# Side-chain swaps in a nanobody against a LysR-family regulator from Paracidovorax cattleyae

The surface covered by the starting nanobody comprised the end of one helix, the turn following it, a nearby strand and one face of a second helix. It belonged to a LysR-family regulatory helix-turn-helix protein from Paracidovorax cattleyae, of which the sequence used may be a single domain.

Target sequence: MASMYLPHLAYLRAVIEHGSFAAAARVCGVSQPAVSHGMRMLQARFDAPLLVREGRRRVPTELALRVAAESRPLAEGIEALVPGGQGRHPAAPGCCAPA

Starting nanobody: QVQLQESGGGLVQAGGSLRLSCAVSGIDVSINMMYWYRQAPGKQRELVAIINRVGQPYYADSAKGRFTISRDNTKNTVYLQMDNLKPEDTAVYYCNAVTSISEYWGQGTQVTVSS

Backbone model:
Amino acid sequence: MASMYLPHLAYLRAVIEHGSFAAAARVCGVSQPAVSHGMRMLQARFDAPLLVREGRRRVPTELALRVAAESRPLAEGIEALVPGGQGRHPAAPGCCAPA
Amino acid sequence: QVQLQESGGGLVQAGGSLRLSCAVSGIDVSINMMYWYRQAPGKQRELVAIINRVGQPYYADSAKGRFTISRDNTKNTVYLQMDNLKPEDTAVYYCNAVTSISEYWGQGTQVTVSS
């Protein structure tokens, strides 16, 4: 029932890349609850945990690492179809791929 | 020009250790996603370890507790310390860097673990 949205996949990539929900929210230009909601929706879609508690930290599962890695070329492939976008990949577009 | 050069592979007995190095030029390892992948003959390339943009390591299940990814920002080099090696770790190991605009791969270094 829950759809898999590209923004939720981008939130997952940002959480892994930047190491926290707060940092991911800042990079993606959304609220921290939006990032948390996206993670819950992805976990429901996969019917599996994407983040687990390890001591006081939330750590990505291997599934989360694979989803993040495999979703990147999909997102990049779609972006490459946008007219003029491929040659103008600025360092700070939302949450998709900061340098 | 961006280049990734892996080294440190070789033949080792089961239970042994190796340290792989990935010397990087053209991009800064301290602010980019850095990965180790491996590919055994006849198998798909699989993720081994990640060190993220803020220096946090993450591991595939097969690597947890045995492998350690790290980086030396002054040498612009990423490492994979591999301990308690098993024959099933035999593969070509690849360094991979992902920036905001592209991704880059090394040529790979062979690791062979004899029983």

Residues were numbered sequentially along each chain, without an antibody scheme. All structures and binding outcomes were computed, and none was measured experimentally. Each variant was made from the incumbent, the best design up to that point, and compared with it.

## Serine 100 to lysine

Ser100, in the binder's CDR3, grazed target Pro98 and Ala99. The swap was predicted to be neutral, and the starting design remained the incumbent. Lys100 lay against target Ala99 with a hydrogen bond between their backbones, and binder Glu103 gained a salt bridge to target Arg72. Contacts with a probably flexible chain end may have been worth little.

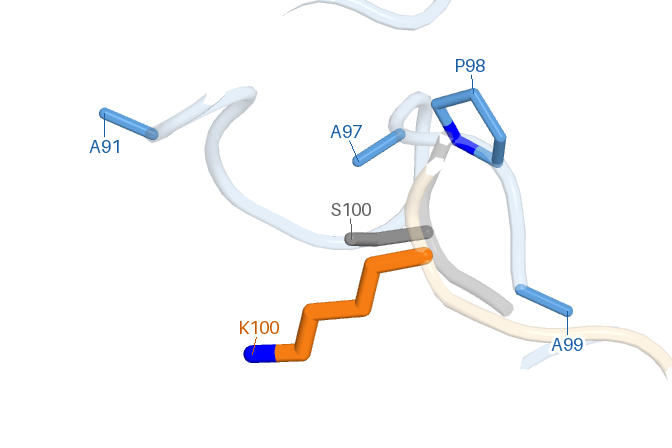
Serine 100 to lysine, with the old side chain gray, the new one orange, and target Ala91, Ala97, Pro98 and Ala99 blue. Only one of the repeated predictions is pictured each time, with dashes for its possible hydrogen bonds; the text counts only contacts that most of the models share.

## Glutamine 56 to glutamate

In CDR2, binder Gln56 rested on target Gly19. The variant ranked worse. Glu56 kept only marginal contact with the glycine, so the swap may have cost packing while leaving a new charge without a partner.

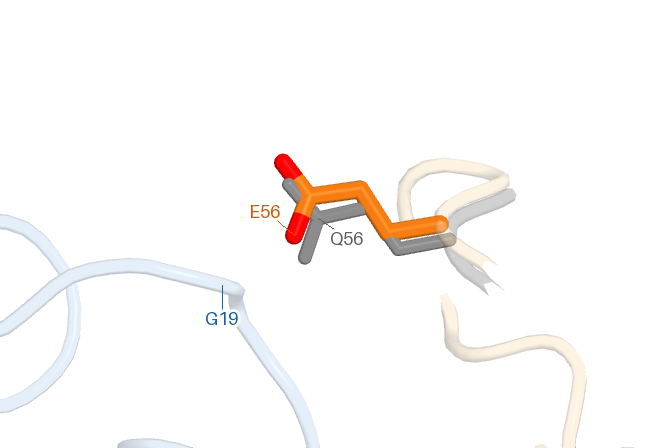
Glutamine 56 to glutamate, beside target Gly19.

## Serine 100 to tryptophan

Binder Ser100, in faint contact with target Pro98 and Ala99, was exchanged for a large aromatic residue. This was predicted to be strongly deleterious. The nanobody could no longer be placed reliably, perhaps because a rigid indole could not adapt where a flexible lysine had.

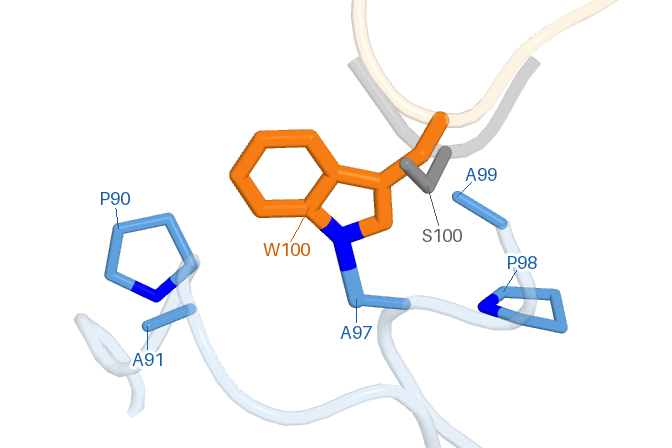
Serine 100 to tryptophan, with target Pro90, Ala91 and Ala97 through Ala99.

## Isoleucine 50 to methionine

Ile50 of the binder's CDR2 sat against target Leu65. Methionine made the nanobody less likely to bind, by the model. The pose shifted, and Met50 only brushed target Ile16 and Leu65, suggesting that the compact, branched isoleucine fitted this hydrophobic patch better.

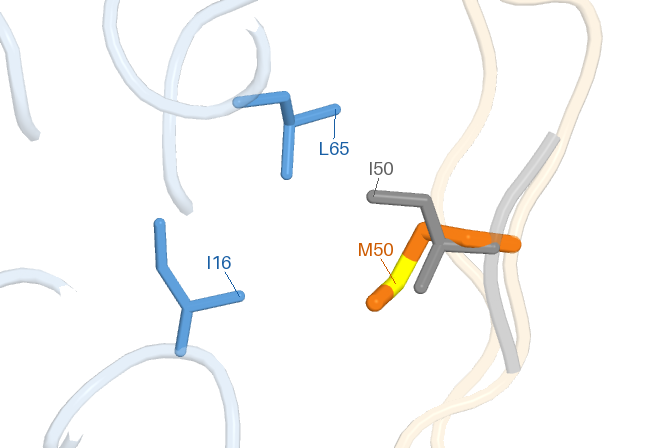
Isoleucine 50 to methionine, with target Ile16 and Leu65.

## Arginine 53 to tryptophan and tyrosine 58 to leucine

Binder Arg53 lay against target Glu17, their backbones hydrogen-bonded, while binder Tyr58 covered target Ile16, Pro60 and Leu65. The double variant ranked far worse. It gave no dependable binding geometry; added bulk at 53, loss of the ring at 58, or both could have been responsible.

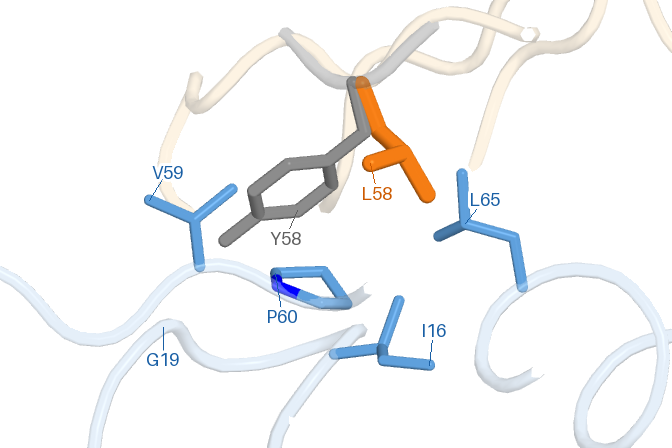
Tyrosine 58 to leucine, with the variant laid onto the earlier pose beside target Ile16, Pro60 and Leu65.

## Serine 100 to glycine

This swap removed the side chain of binder Ser100, which skimmed target Pro98 and Ala99. The variant ranked better and became the incumbent. Gly100 had only slight contact with target Arg72 and Glu76, which did not explain the gain. Greater backbone freedom may have let CDR3 settle more comfortably.

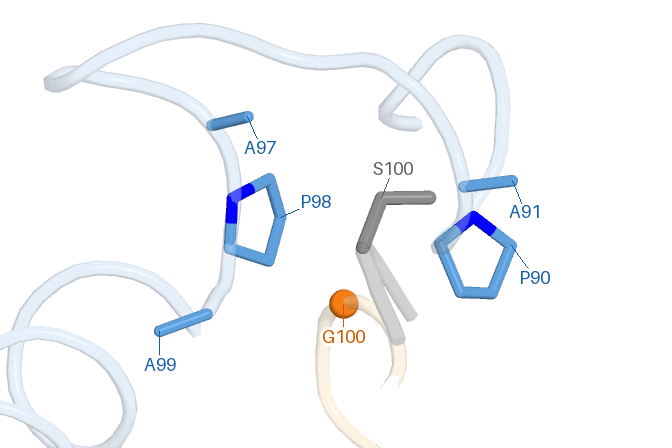
Serine 100 to glycine, with target Pro90, Ala91 and Ala97 through Ala99.

## Glutamine 56 to asparagine

In the new incumbent, binder Gln56 only just reached target Gly19. The shorter amide was predicted to destabilize the complex. Asn56 grazed target Gly19 and Arg57, while binder Tyr58 lost its contact with target Val59, so the cost may have been indirect.

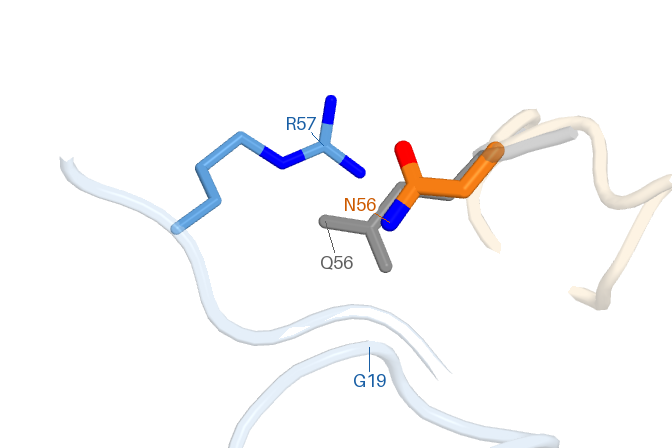
Glutamine 56 to asparagine, with target Gly19 and Arg57.

## Valine 54 to leucine

Val54 of the binder's CDR2 leaned on target His18. With leucine, the nanobody was far less likely to bind, by the model. No trustworthy pose emerged, possibly because the loop lay too near the target's helix end to accept a longer side chain.

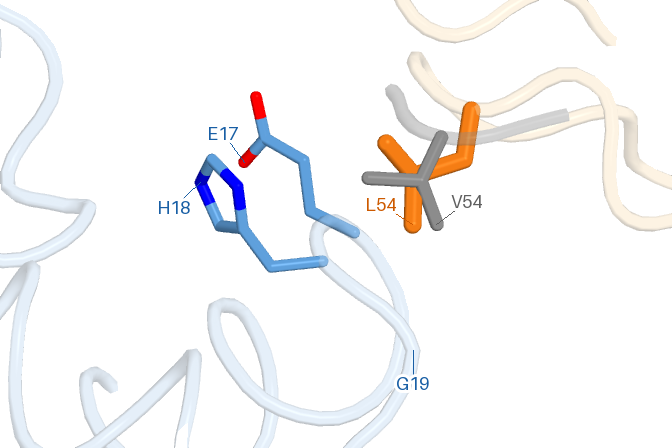
Valine 54 to leucine, with target Glu17, His18 and Gly19.

## Isoleucine 101 to arginine

In CDR3, binder Ile101 made glancing contact with target Glu76. Arginine was predicted to be beneficial and was carried forward alongside Gly100. Arg101 hydrogen-bonded to the backbone of target Gly85. Its reach probably helped, and a positive charge may have suited the neighbourhood of target Glu76 and Glu79, although no salt bridge was seen.

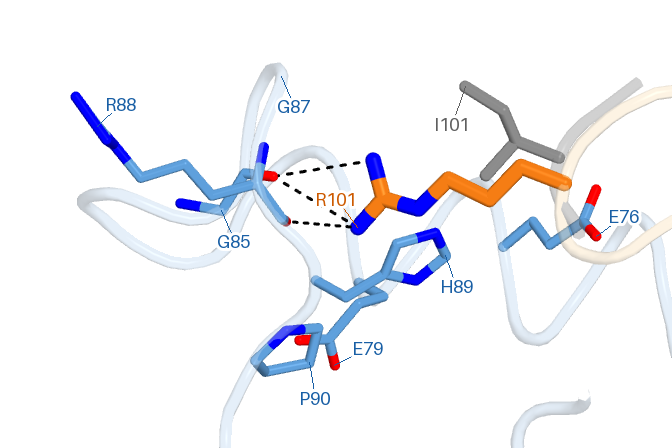
Isoleucine 101 to arginine, with target residues including Glu76, Glu79 and Gly85.

## Valine 98 to leucine

Val98, in the binder's CDR3, pressed against target Arg72. The leucine variant ranked worse. Leu98 retained that contact, but binder Tyr58 again lost touch with target Val59, hinting that the extra bulk disturbed the fit elsewhere.

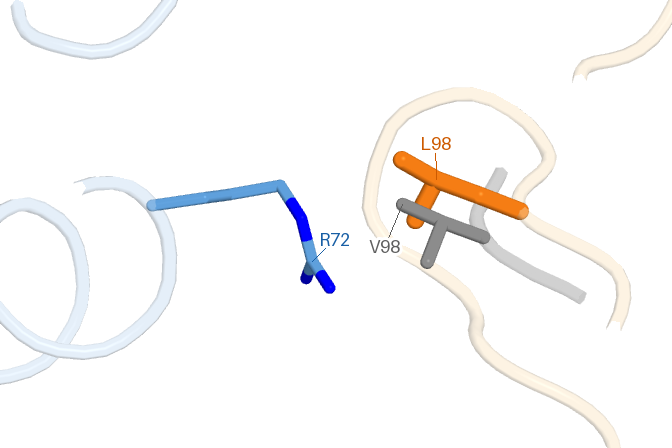
Valine 98 to leucine, beside target Arg72.

## Arginine 53 to lysine and tyrosine 59 to aspartate

Binder Arg53 now engaged target Glu17 through a salt bridge as well as packing and the backbone hydrogen bond; binder Tyr59 brushed target Leu65. Together the swaps were predicted to be deleterious. Both new residues preserved those contacts, but binder Tyr58 came away from target Ile16. That loss may have mattered, though it could not be assigned to either swap.

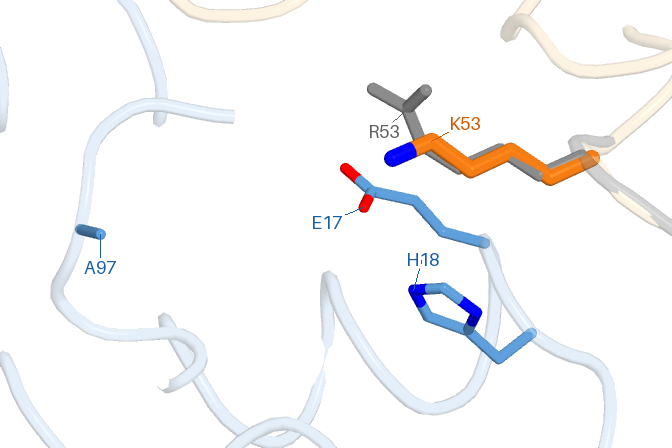
Arginine 53 to lysine, with target Glu17, His18 and Ala97.

## Isoleucine 50 to tryptophan

Binder Ile50 made hydrophobic contact with target Leu65. Tryptophan was predicted to destabilize the complex severely. The nanobody's placement became uncertain, most plausibly because the indole did not fit on a patch already shared with binder Leu47 and Tyr58.

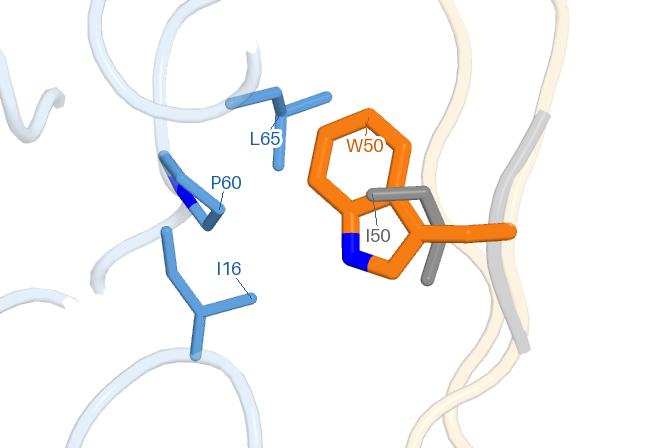
Isoleucine 50 to tryptophan, superimposed on the earlier pose with target Ile16, Pro60 and Leu65.

## Glutamine 56 to glutamate, with Gly100 and Arg101 present

In this incumbent, binder Gln56 lay at the edge of contact with target Gly19 and Arg57. The variant ranked about the same and was not adopted. Glu56 formed a salt bridge with target Arg57, which may have just repaid the cost of bringing a charge to the interface. The same swap had lacked that partner in the starting design, where it ranked worse.

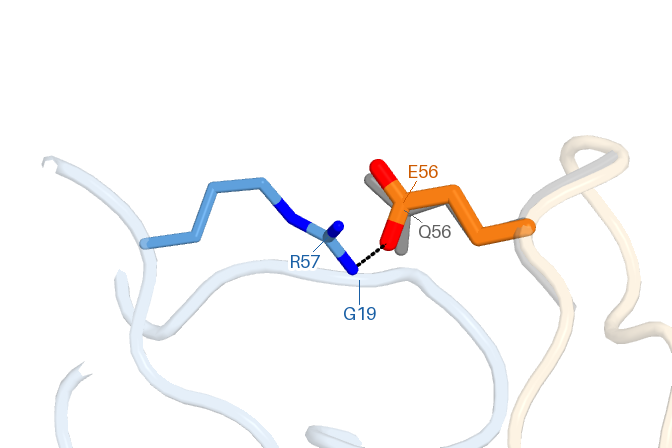
Glutamine 56 to glutamate, with target Gly19 and Arg57.

## Valine 98 to isoleucine

Binder Val98, resting on target Arg72, gained one carbon while keeping its branch point. By the model, this variant was less likely to bind. Ile98 still met the arginine, so the contacts offered no explanation, although the results for both larger residues suggested limited room.

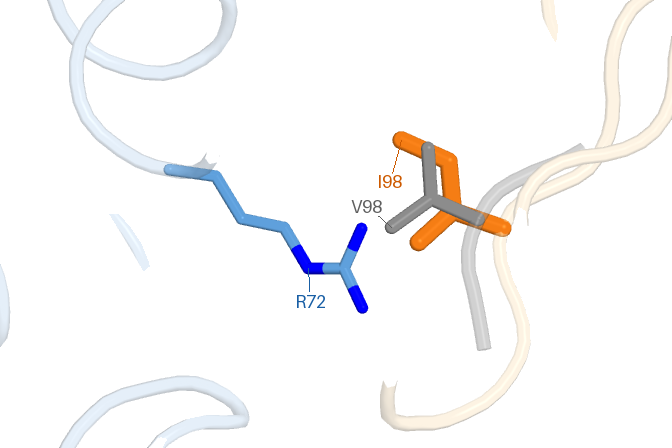
Valine 98 to isoleucine, beside target Arg72.

## Tyrosine 58 to valine

Binder Tyr58 spanned target Ile16, Val59, Pro60 and Leu65. The valine variant ranked far worse. Val58 reached only target Pro60 and Leu65, and new contacts from binder Val54 to target His18 and binder Gln56 to target Arg57 did not compensate. The broad ring seemed necessary to bridge the two helices and the strand.

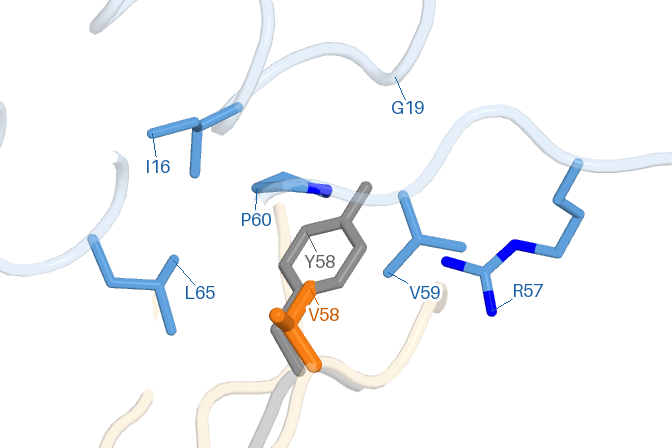
Tyrosine 58 to valine, with target residues including Ile16, Val59, Pro60 and Leu65.

## Asparagine 52 to tyrosine

In CDR2, binder Asn52 hydrogen-bonded to the backbone of target Ile16 and lay against target Glu17. A large destabilization of the complex was predicted. No credible pose was found, and tyrosine was probably too long to reproduce the small amide's close approach to the backbone.

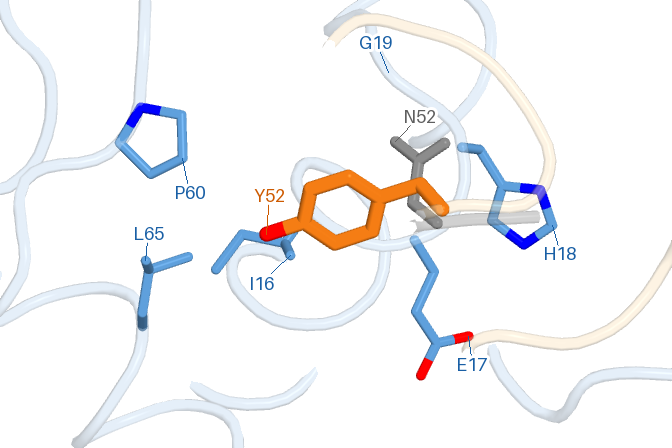
Asparagine 52 to tyrosine, laid onto the earlier pose near target Ile16, Glu17, His18 and Gly19.

## Arginine 53 to lysine and arginine 101 to glutamine

Binder Arg53 was paired with target Glu17, and binder Arg101 bonded to the backbone of target Gly85. The combination ranked worse. Lys53 kept every interaction with the glutamate, whereas Gln101 lost the hydrogen bond and merely grazed target Glu76. The contacts pointed toward position 101, but neither swap was tested alone.

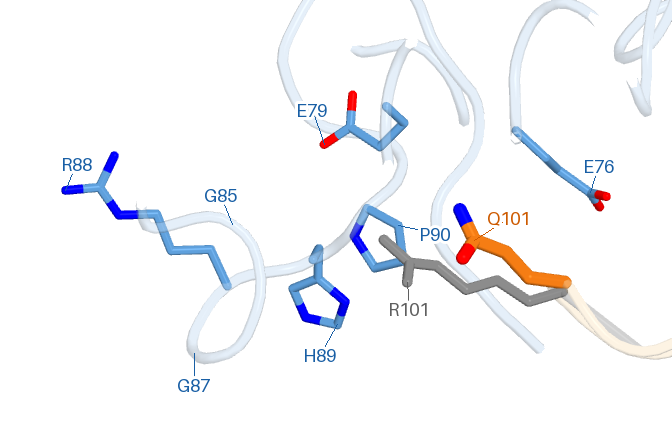
Arginine 101 to glutamine, with target residues including Glu76, Glu79 and Gly85.

## Arginine 53 to leucine and glycine 100 to lysine

Binder Arg53 held target Glu17 by both backbone and side chain, while binder Gly100 lightly contacted target Arg72, Glu76 and Ala97. The pair of swaps was predicted to stabilize the complex, and both entered the incumbent.

Leu53 gave up the salt bridge but kept the backbone hydrogen bond and rested on target Glu17 and His18; binder Val54 also closed onto that histidine. Lys100 only skimmed target His89, Pro90, Ala91 and Pro93. Better packing at the helix end may have outweighed the lost charge pair, but the two contributions were not separated.

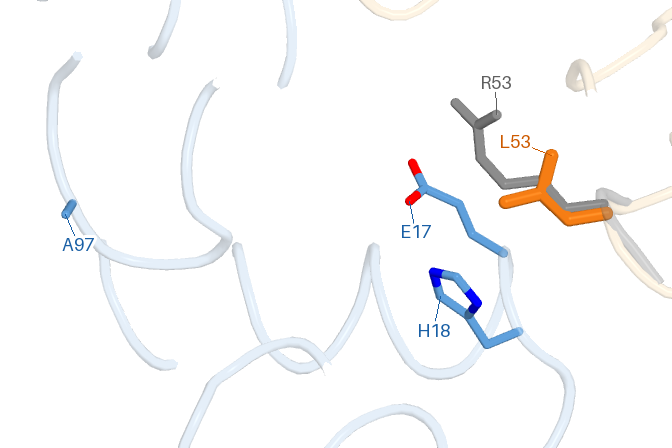
Arginine 53 to leucine, with target Glu17, His18 and Ala97.

## Asparagine 52 to tyrosine, with Leu53 and Lys100 present

Binder Asn52 still bonded to the backbone of target Ile16 and contacted target Glu17. Tyrosine was again predicted to be highly deleterious. The complex could not be modelled with confidence, suggesting that the tight fit here persisted whether the next residue was arginine or leucine.

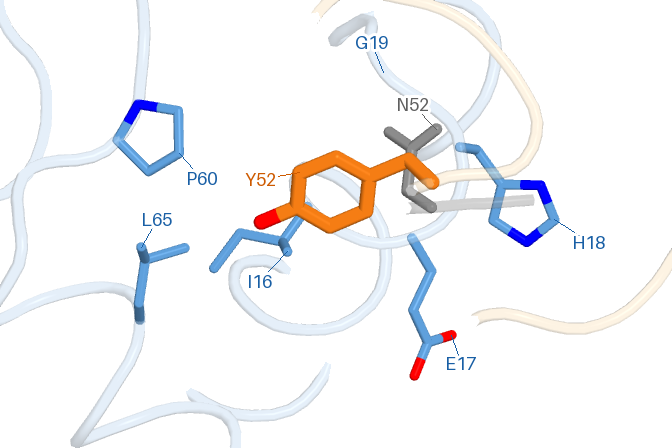
Asparagine 52 to tyrosine, overlaid on the earlier pose with target Ile16 through Gly19, Pro60 and Leu65.

## The design carrying Leu53, Lys100 and Arg101

The best design overall ranked far better than the start and had a confidently predicted interface. Its net swaps were arginine 53 to leucine, serine 100 to lysine and isoleucine 101 to arginine.

Final nanobody: QVQLQESGGGLVQAGGSLRLSCAVSGIDVSINMMYWYRQAPGKQRELVAIINLVGQPYYADSAKGRFTISRDNTKNTVYLQMDNLKPEDTAVYYCNAVTKRSEYWGQGTQVTVSS

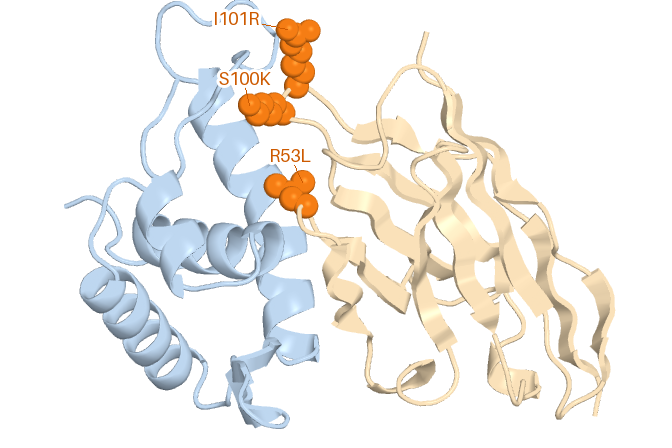
The whole final complex, with the target pale blue, the binder pale orange and side chains differing from the start as orange spheres.

## What the predictions favored against this target

CDR2 carried most of the modelled interface. The predictions favored a broad aromatic residue at binder position 58, over target Ile16, Val59, Pro60 and Leu65, and a compact, branched isoleucine at 50 against the same leucine. At the helix end, they favored a small amide at binder position 52 bonding to the backbone of target Ile16, and valine at 54 against target His18. Binder position 53 kept its backbone bond to target Glu17 as arginine, lysine or leucine, and needed no charge in the best design.

In CDR3, the preferred residues were valine at 98 against target Arg72 and a long, positive hydrogen-bond donor at 101. Position 100 accommodated glycine, serine or lysine. Other final contacts went untested: binder Met33 with target Glu17, binder Leu47 with target Leu65, binder Ala60 and Asp61 with target Glu62, and a salt bridge from binder Lys64 to target Glu54.

The predictions argued against longer or bulkier side chains at binder positions 50, 52, 54 and 98, tryptophan at 100, a shorter amide at 56 and removal of the ring at 58. An added salt bridge did not by itself improve the ranking, and the favored designs all preserved the close fit of binder Ile50, Asn52 and Tyr58.